# Fitting a two-helix minibinder to a DUF1330 protein

On a DUF1330 domain-containing protein from Desulfobacterales, helices from distant parts of the sequence meet to form a surface of hydrophobic side chains mixed with polar and charged ones. A 67-residue minibinder lays its two helices across this surface and the adjoining loops.

Target sequence: MVFKKSIGWPETNSGSAGQGRREMKSIHPTEQQIREFLAKKESGPIVMINLLKFKKEVDSDGSTSEDRYDRYMIHVAPILKNLGGRLLWMGSVDQVFIGSEEEDKWDRVLLVEYPSRTSFFQMISDPAYLEIHKDREIALERSALLPSTTMMSMIS

Starting binder: DKEELIKFIKERMKILRLIKEIAEELLEEKEESGGDDEERREQLEEIIELLKKFLEIYERILEELES

Co-folded model of the target and the binder:
């Protein structure tokens, strides 16, 4: 079992990374992850679970990376609605109660519903949203994106 | 910064091409196996067409930025 240590730095350092440094960027899926996602038989709505960890940088105007992400969310909201998507829930993560600080400590969680995989790909791929996607990437130190199927929801 | 935007677009295009290629592979496997999941097959076709369109736009953007 290989421990996934807290990386503590942005992945894109292009130095002479060996295999042991794990240069995996949390913002890009692997070939196997893409294949599993596309091969899924279910065709209905999908809820993307977003696990976010913000960079600790503060801009010269005092804005944090979290402030930048909040501005991104303002711009994304109408786009998401137009695609038929919904922000079901968003919350701040206060602590790891069970688990590991290295692997399980996130800053924020979002549950974002898309009516289809096609609408999800439109949101993340459309060149019209290029600057918005760039704003998201620069705010995040680390992220995970977990596709899920709703089994039961008390959130309307 | 123009150079950072070019790098960002190139990395994005790389991922989108991979997604499109895998979707195309899955569509071919489905046809050969005689699968009848029509709705999933239609979704794969929609995704392929969407990514083809977006990749063409990204290429034009890169041409403008690199000219």
């Amino acid at each position: 079992m290989v421990f996934k240590k807290s990386i503590g730095w942005p992945e894109t350092n292009s130095g002479s990374a060996g295999q042991g440094r794990r240069e995996m960027k949390s913002i890009h899926p692997t070939e196997q992850q893409i294949r599993e996602f596309l091969a899924k038989k279910e065709s209905g709505p999908i809820v993307m679970i977003n696990l976010l960890k913000f960079k600790k940088e503060v801009d010269s105007d005092g804005s944090t990376s979290e402030d930048r992400y909040d501005r991104y969310m303002i711009h994304v909201a109408p786009i998401l609605k137009n695609l038929g998507g919904r922000l079901l829930w968003m919350g701040s993560v206060d602590q790891v109660f069970i688990g590991s600080e290295e692997e399980d400590k996130w800053d924020r969680v979002l549950l974002v519903e898309y009516p289809s995989r096609t609408s999800f790909f439109q949101m993340i791929s459309d060149p019209a949203y290029l600057e918005i996607h760039k704003d998201r990437e620069i705010a995040l130190e680390r992220s995970a994106l977990l596709p899920s199927t709703t089994m039961m929801s008390m959130i309307s | 910064d123009k150079e950072e935007l070019i790098k960002f677009i190139k990395e994005r295009m790389k991922i989108l091409r991979l997604i499109k290629e895998i979707a195309e592979e899955l569509l071919e496997e489905k046809e050969e196996s005689g699968g009848d999941d029509e709705e999933r097959r239609e979704q794969l076709e929609e995704i392929i067409e969407l990514l083809k369109k977006f990749l063409e736009i990204y290429e034009r953007i890169l041409e403008e930025l690199e000219s």

Every structure and binding outcome here is a computational prediction, and none comes from an assay. Each round mutates the parent, meaning the best design so far. Target residues are always labelled as such, and all others belong to the binder.

## Helix 2 and the surface around target L38

Round 1 tries E29→Q + I47→A, and predicted binding is reduced. In helix 2, I47 rests against target T118 and F121, whereas alanine reaches only the phenylalanine. Position 29 gives up just a faint contact with target R35, so lost hydrophobic bulk at 47 is the likelier cause.

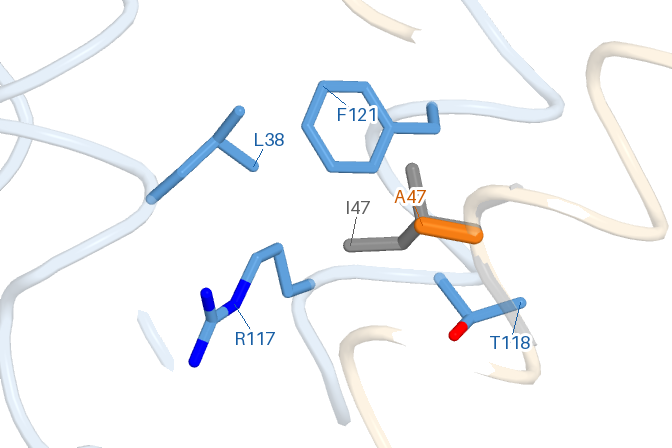
I47→A, with the old side chain in gray, the new one in orange, and target L38, R117, T118 and F121 in blue. Only one of the repeated predictions is pictured each time, with dashes for its possible hydrogen bonds; the text goes by what most predictions agree on, which may be fewer bonds.

With R40→P + I57→V in round 2, predicted binding is essentially unchanged. Proline loses the arginine's hydrogen bond to the backbone of target L38 and most of its packing, while valine still meets target P127. The arginine appears dispensable, though the parent stays.

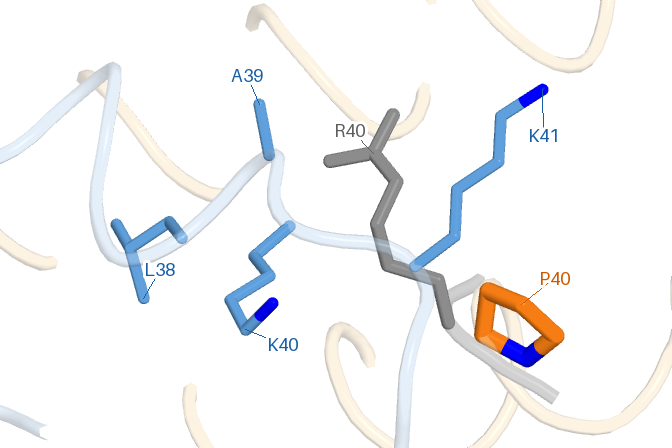
R40→P beside target L38, A39, K40 and K41.

Round 3 pairs A23→V + R40→S, and predicted affinity is lower. Serine also drops the backbone bond, but proline did so without evident cost. Valine presses on target L38, which alanine only grazed, and several helix 2 contacts rearrange, so extra bulk at 23 may shift the fit.

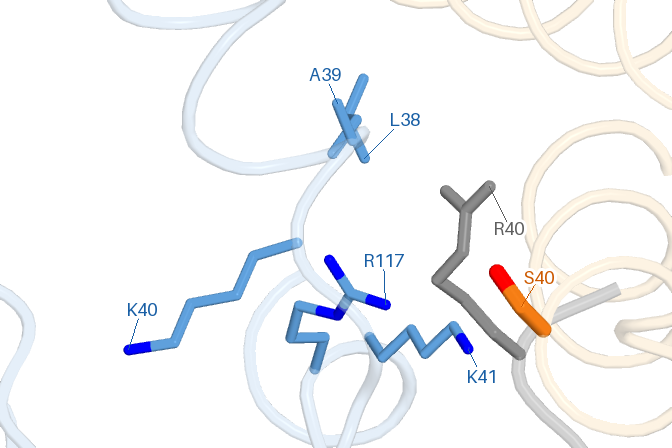
R40→S with target L38 through K41 and R117.

In round 4, I22→Q + I47→N is predicted to impair binding severely. The variant cannot be placed reliably on the target, leaving its contacts unknown. In the parent, I22 on helix 1 nestles among target E31, I34, R35 and L38. Polar amides at both 22 and 47 plausibly remove a hydrophobic anchor from each helix.

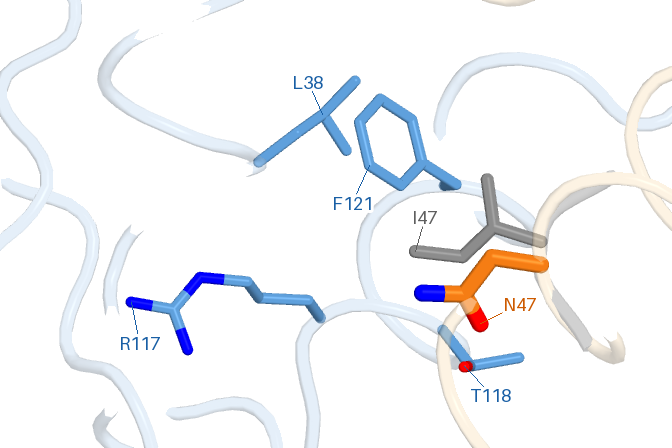
I47→N, laid onto the parent's pose, near target L38, T118 and F121.

## Helix 1 and the stretch around target L130

Round 5 introduces F8→Y + R40→H, and predicted binding is improved. Tyrosine keeps the ring's contacts with target L130, K134 and E137, leaves target H133, and adds a hydrogen bond to the backbone of target K134. Histidine preserves the arginine's backbone bond and packing. Either mutation could be responsible, and both pass into the new parent.

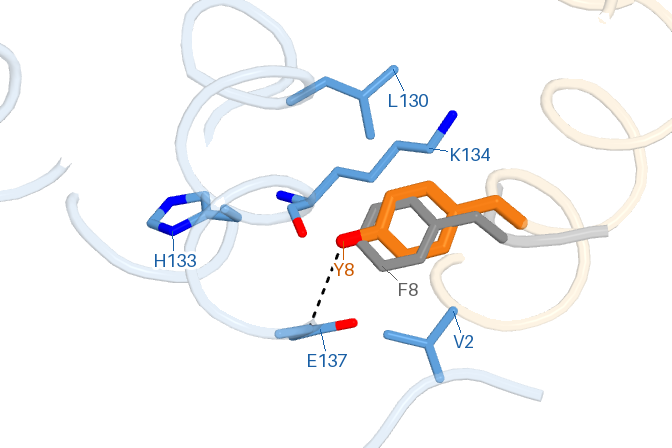
F8→Y among target L130, H133, K134 and E137.

Predicted affinity for round 6, L5→R + F54→L, is much lower. On helix 2, F54 spans target Q122, S125, D126 and P127, while leucine reaches only the serine and proline. Arginine gains a salt bridge to target E131, so the loss of the broad aromatic face seems the better explanation.

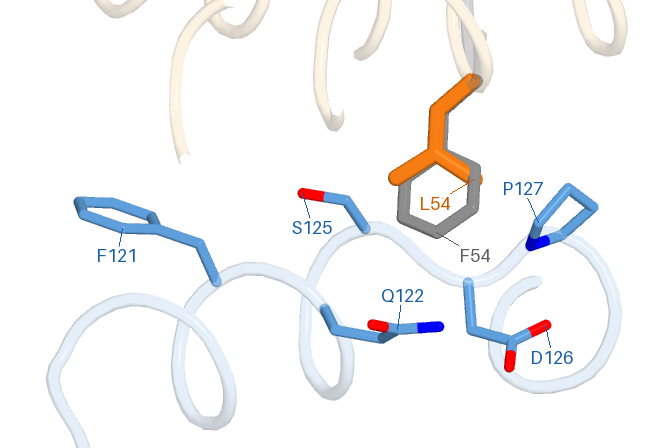
F54→L against target Q122, S125, D126 and P127.

Round 7 makes Y8→F + I22→P, and predicted binding is sharply reduced. Position 8 loses its hydrogen bond, but merely returns to its starting residue. Proline is the stronger suspect: it retains only target R35 from the isoleucine's partners, and it lacks the backbone NH needed in the middle of a helix.

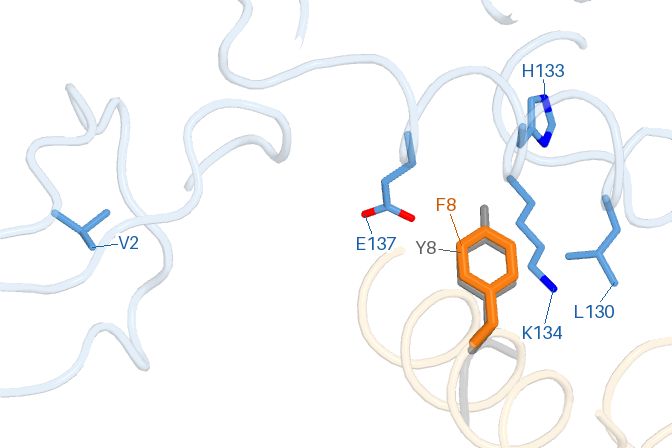
Y8→F near target L130, H133, K134 and E137.

I19→P + I22→L, in round 8, is predicted to impair binding greatly. Proline still touches target I34 and F121, as I19 did, while leucine at 22 loses target L38. A strained helix, a poorer fit at 22 or both could account for the drop.

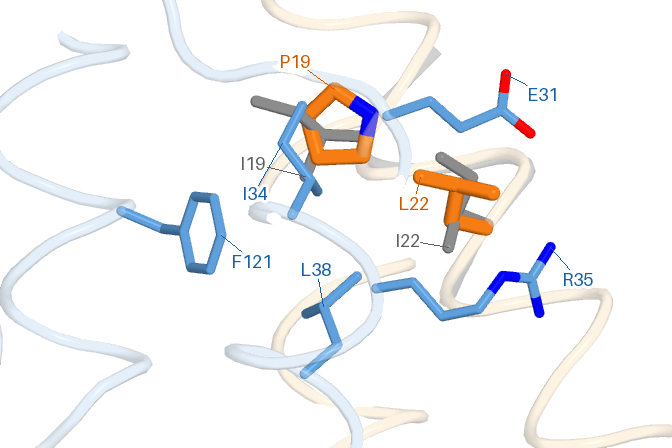
I19→P + I22→L facing target E31, I34, R35, L38 and F121.

Round 9 tests Y8→D + L18→D, and predicted affinity is lower. D8 trades the ring's packing for a salt bridge with target K134, and D18 lets go of target I34. One new charge pair probably cannot repay the hydrophobic contact lost at two sites.

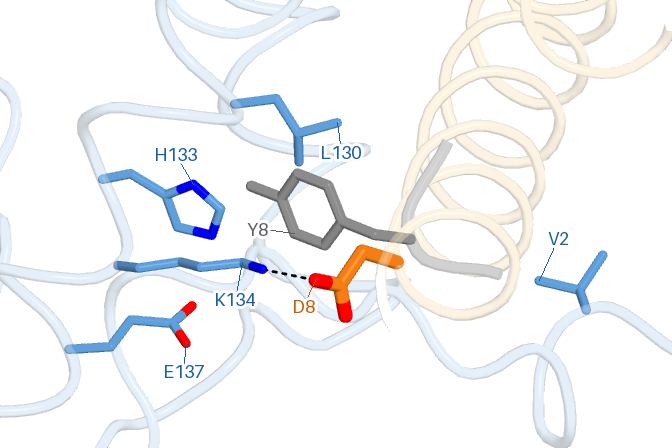
Y8→D beside target L130, K134 and E137.

After Y8→V + I57→V in round 10, predicted binding is about the same. V8 only brushes target L130, V57 stays on target P127, and Y58 regains a hydrogen bond to the backbone of target S125. Apparently a ring at 8 is not essential, which cautions against crediting tyrosine alone for round 5.

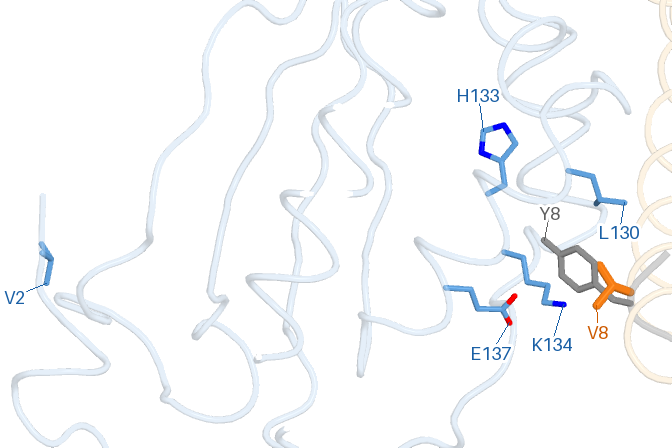
Y8→V with target L130, H133, K134 and E137.

## The contact with target I34 and R35

Round 11 combines I22→V + D37→N, leaving predicted binding effectively unchanged. Valine, branched like isoleucine but one carbon smaller, holds target I34, R35 and L38 while losing target E31. In the binder's loop, asparagine gives up a salt bridge to target K41 at no apparent cost.

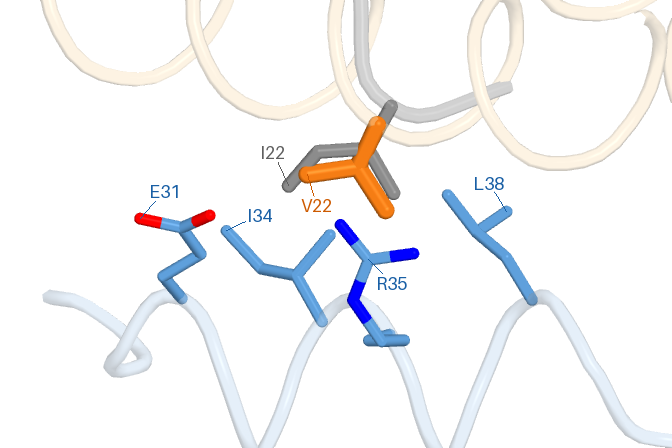
I22→V among target E31, I34, R35 and L38.

In round 12, I22→V + I57→L also leaves predicted affinity about level. Valine behaves as before, and leucine takes over the contact with target P127. Position 57 seems to accept several aliphatic shapes. The round 5 design remains the parent.

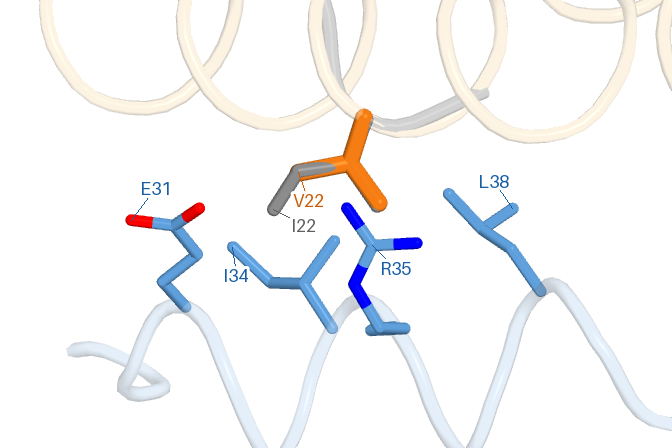
I22→V facing target E31, I34, R35 and L38.

## Around target R117 and the interface rim

Round 13 brings R12→E + Q43→F, which is predicted to improve binding. R12 had a hydrogen bond to the backbone of target I124 and a salt bridge with target E137, and glutamate keeps neither. Phenylalanine retains the glutamine's contact with target R117 and also reaches target L38. That added hydrophobic packing may outweigh the lost polar bonds, though neither mutation is tested alone. This becomes the parent.

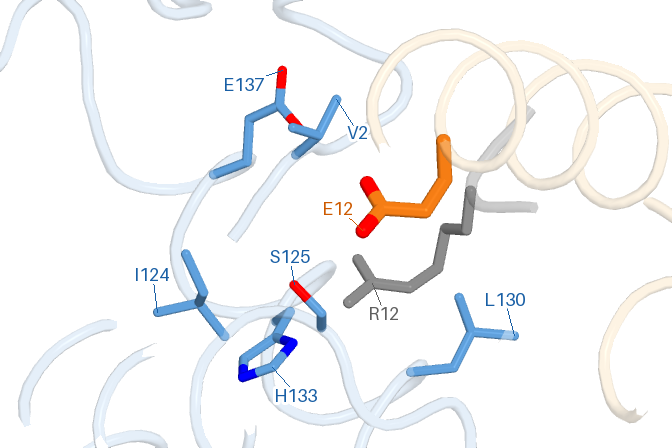
R12→E near target I124, S125, H133 and E137.

Round 14 reverses two charges with E4→K + E39→K, and predicted binding is little changed. Position 4 has no lasting contact either way. K39 loses the glutamate's hydrogen bond to target S43, and the salt bridge from E29 to target R35 also goes, suggesting that neither is crucial.

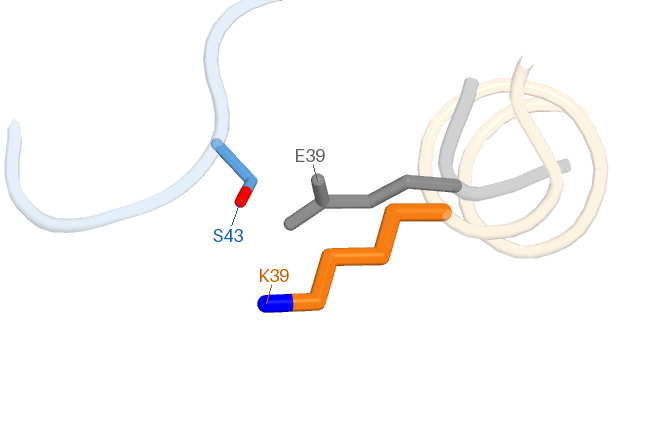
E39→K next to target S43.

For E11→D + E59→Q in round 15, predicted affinity stays about where it was. The shorter aspartate no longer reaches target I7, apparently a minor contact, and neither residue at 59 engages the target.

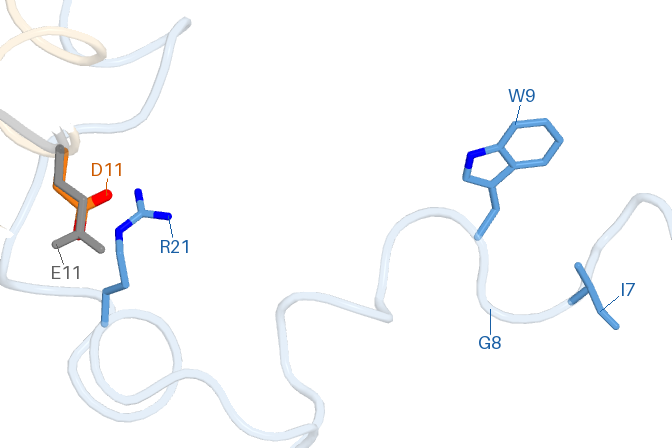
E11→D near target I7, G8, W9 and R21.

## From target H28 across to F121

Round 16 tries I15→L + I22→V, and predicted binding is essentially unchanged. Leucine keeps target H28 and adds target P29, while valine again loses only target E31. Both conservative swaps seem to preserve the hydrophobic face of helix 1.

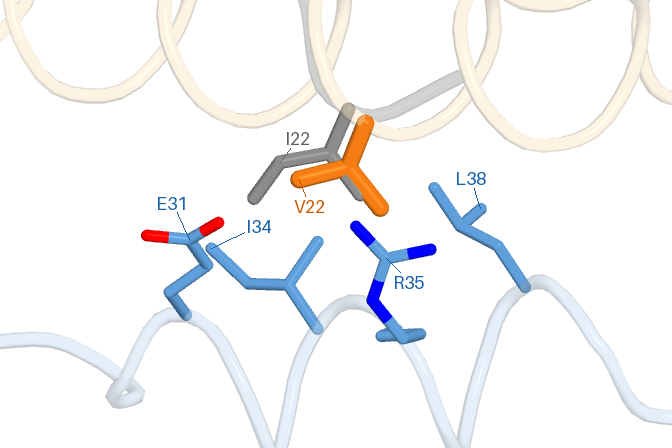
I22→V alongside target E31, I34, R35 and L38.

R41→K + L51→M, in round 17, makes no clear difference to predicted binding. Position 41 stays off the target. Methionine settles against target F121 where leucine only skimmed target S125, but L16 loses its own contact with that serine, so the changes may offset each other.

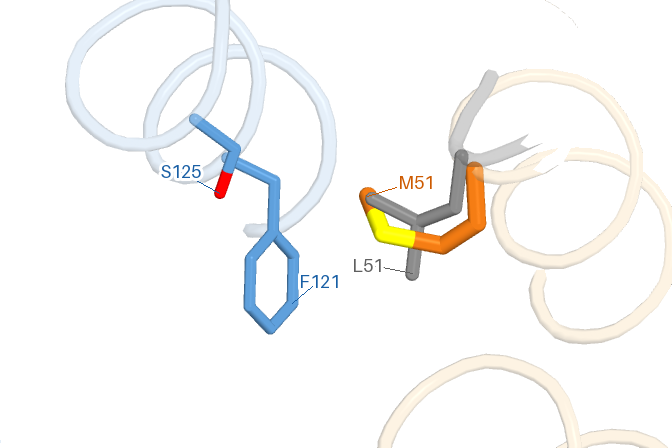
L51→M beside target F121 and S125.

Round 18 makes I47→K + L51→A, and predicted affinity is far lower. Lysine keeps the isoleucine's partners, adds target L38 and forms a hydrogen bond with target T118, while alanine at 51 falls out of contact. More contacts need not mean a better fit: burying a charge beside hydrophobic residues is probably costly, and shrinking L51 may loosen nearby packing.

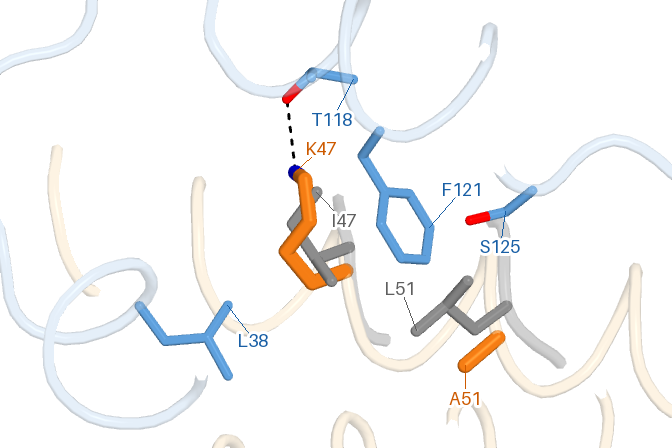
I47→K + L51→A with target L38, T118, F121 and S125.

## What this surface wants

The best design overall comes from round 13 and carries F8→Y + R12→E + R40→H + Q43→F.

Final binder: DKEELIKYIKEEMKILRLIKEIAEELLEEKEESGGDDEEHREFLEEIIELLKKFLEIYERILEELES

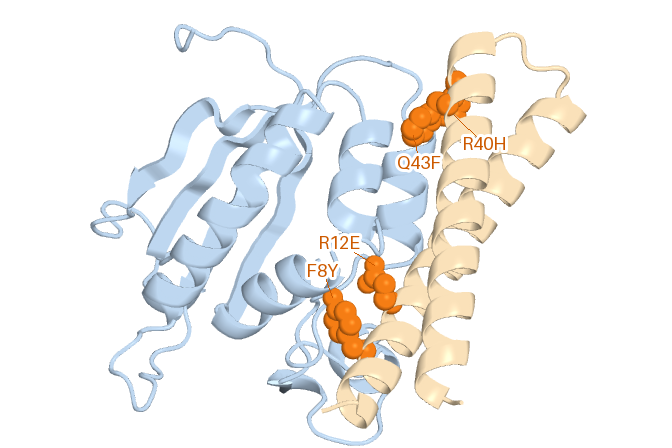
The final complex, with the target in pale blue, the binder in pale orange and side chains that differ from the start as orange spheres.

The predictions favor a continuous hydrophobic face over target I34, L38 and F121. That means isoleucine or valine at 22, isoleucine at 47 and nonpolar support from 18 and 19. They also favor phenylalanine at 54, lying across target Q122 and S125 through P127, and probably another at 43, against target L38 and R117. Because mutations come in pairs, these assignments remain inferences.

Other positions look more forgiving. Tyrosine at 8 and histidine at 40 help as a pair, yet each position tolerates an alternative, and 57 accepts isoleucine, valine or leucine. Polar contacts from 12, 37 and 39 appear expendable.

The predictions argue against proline within helix 1, polar or charged residues at 22 and 47, smaller side chains at 47 and 54, aspartates at 8 and 18 together, and possibly extra bulk at 23. In these models, a new hydrogen bond or salt bridge does not rescue a design that gives up its central hydrophobic packing.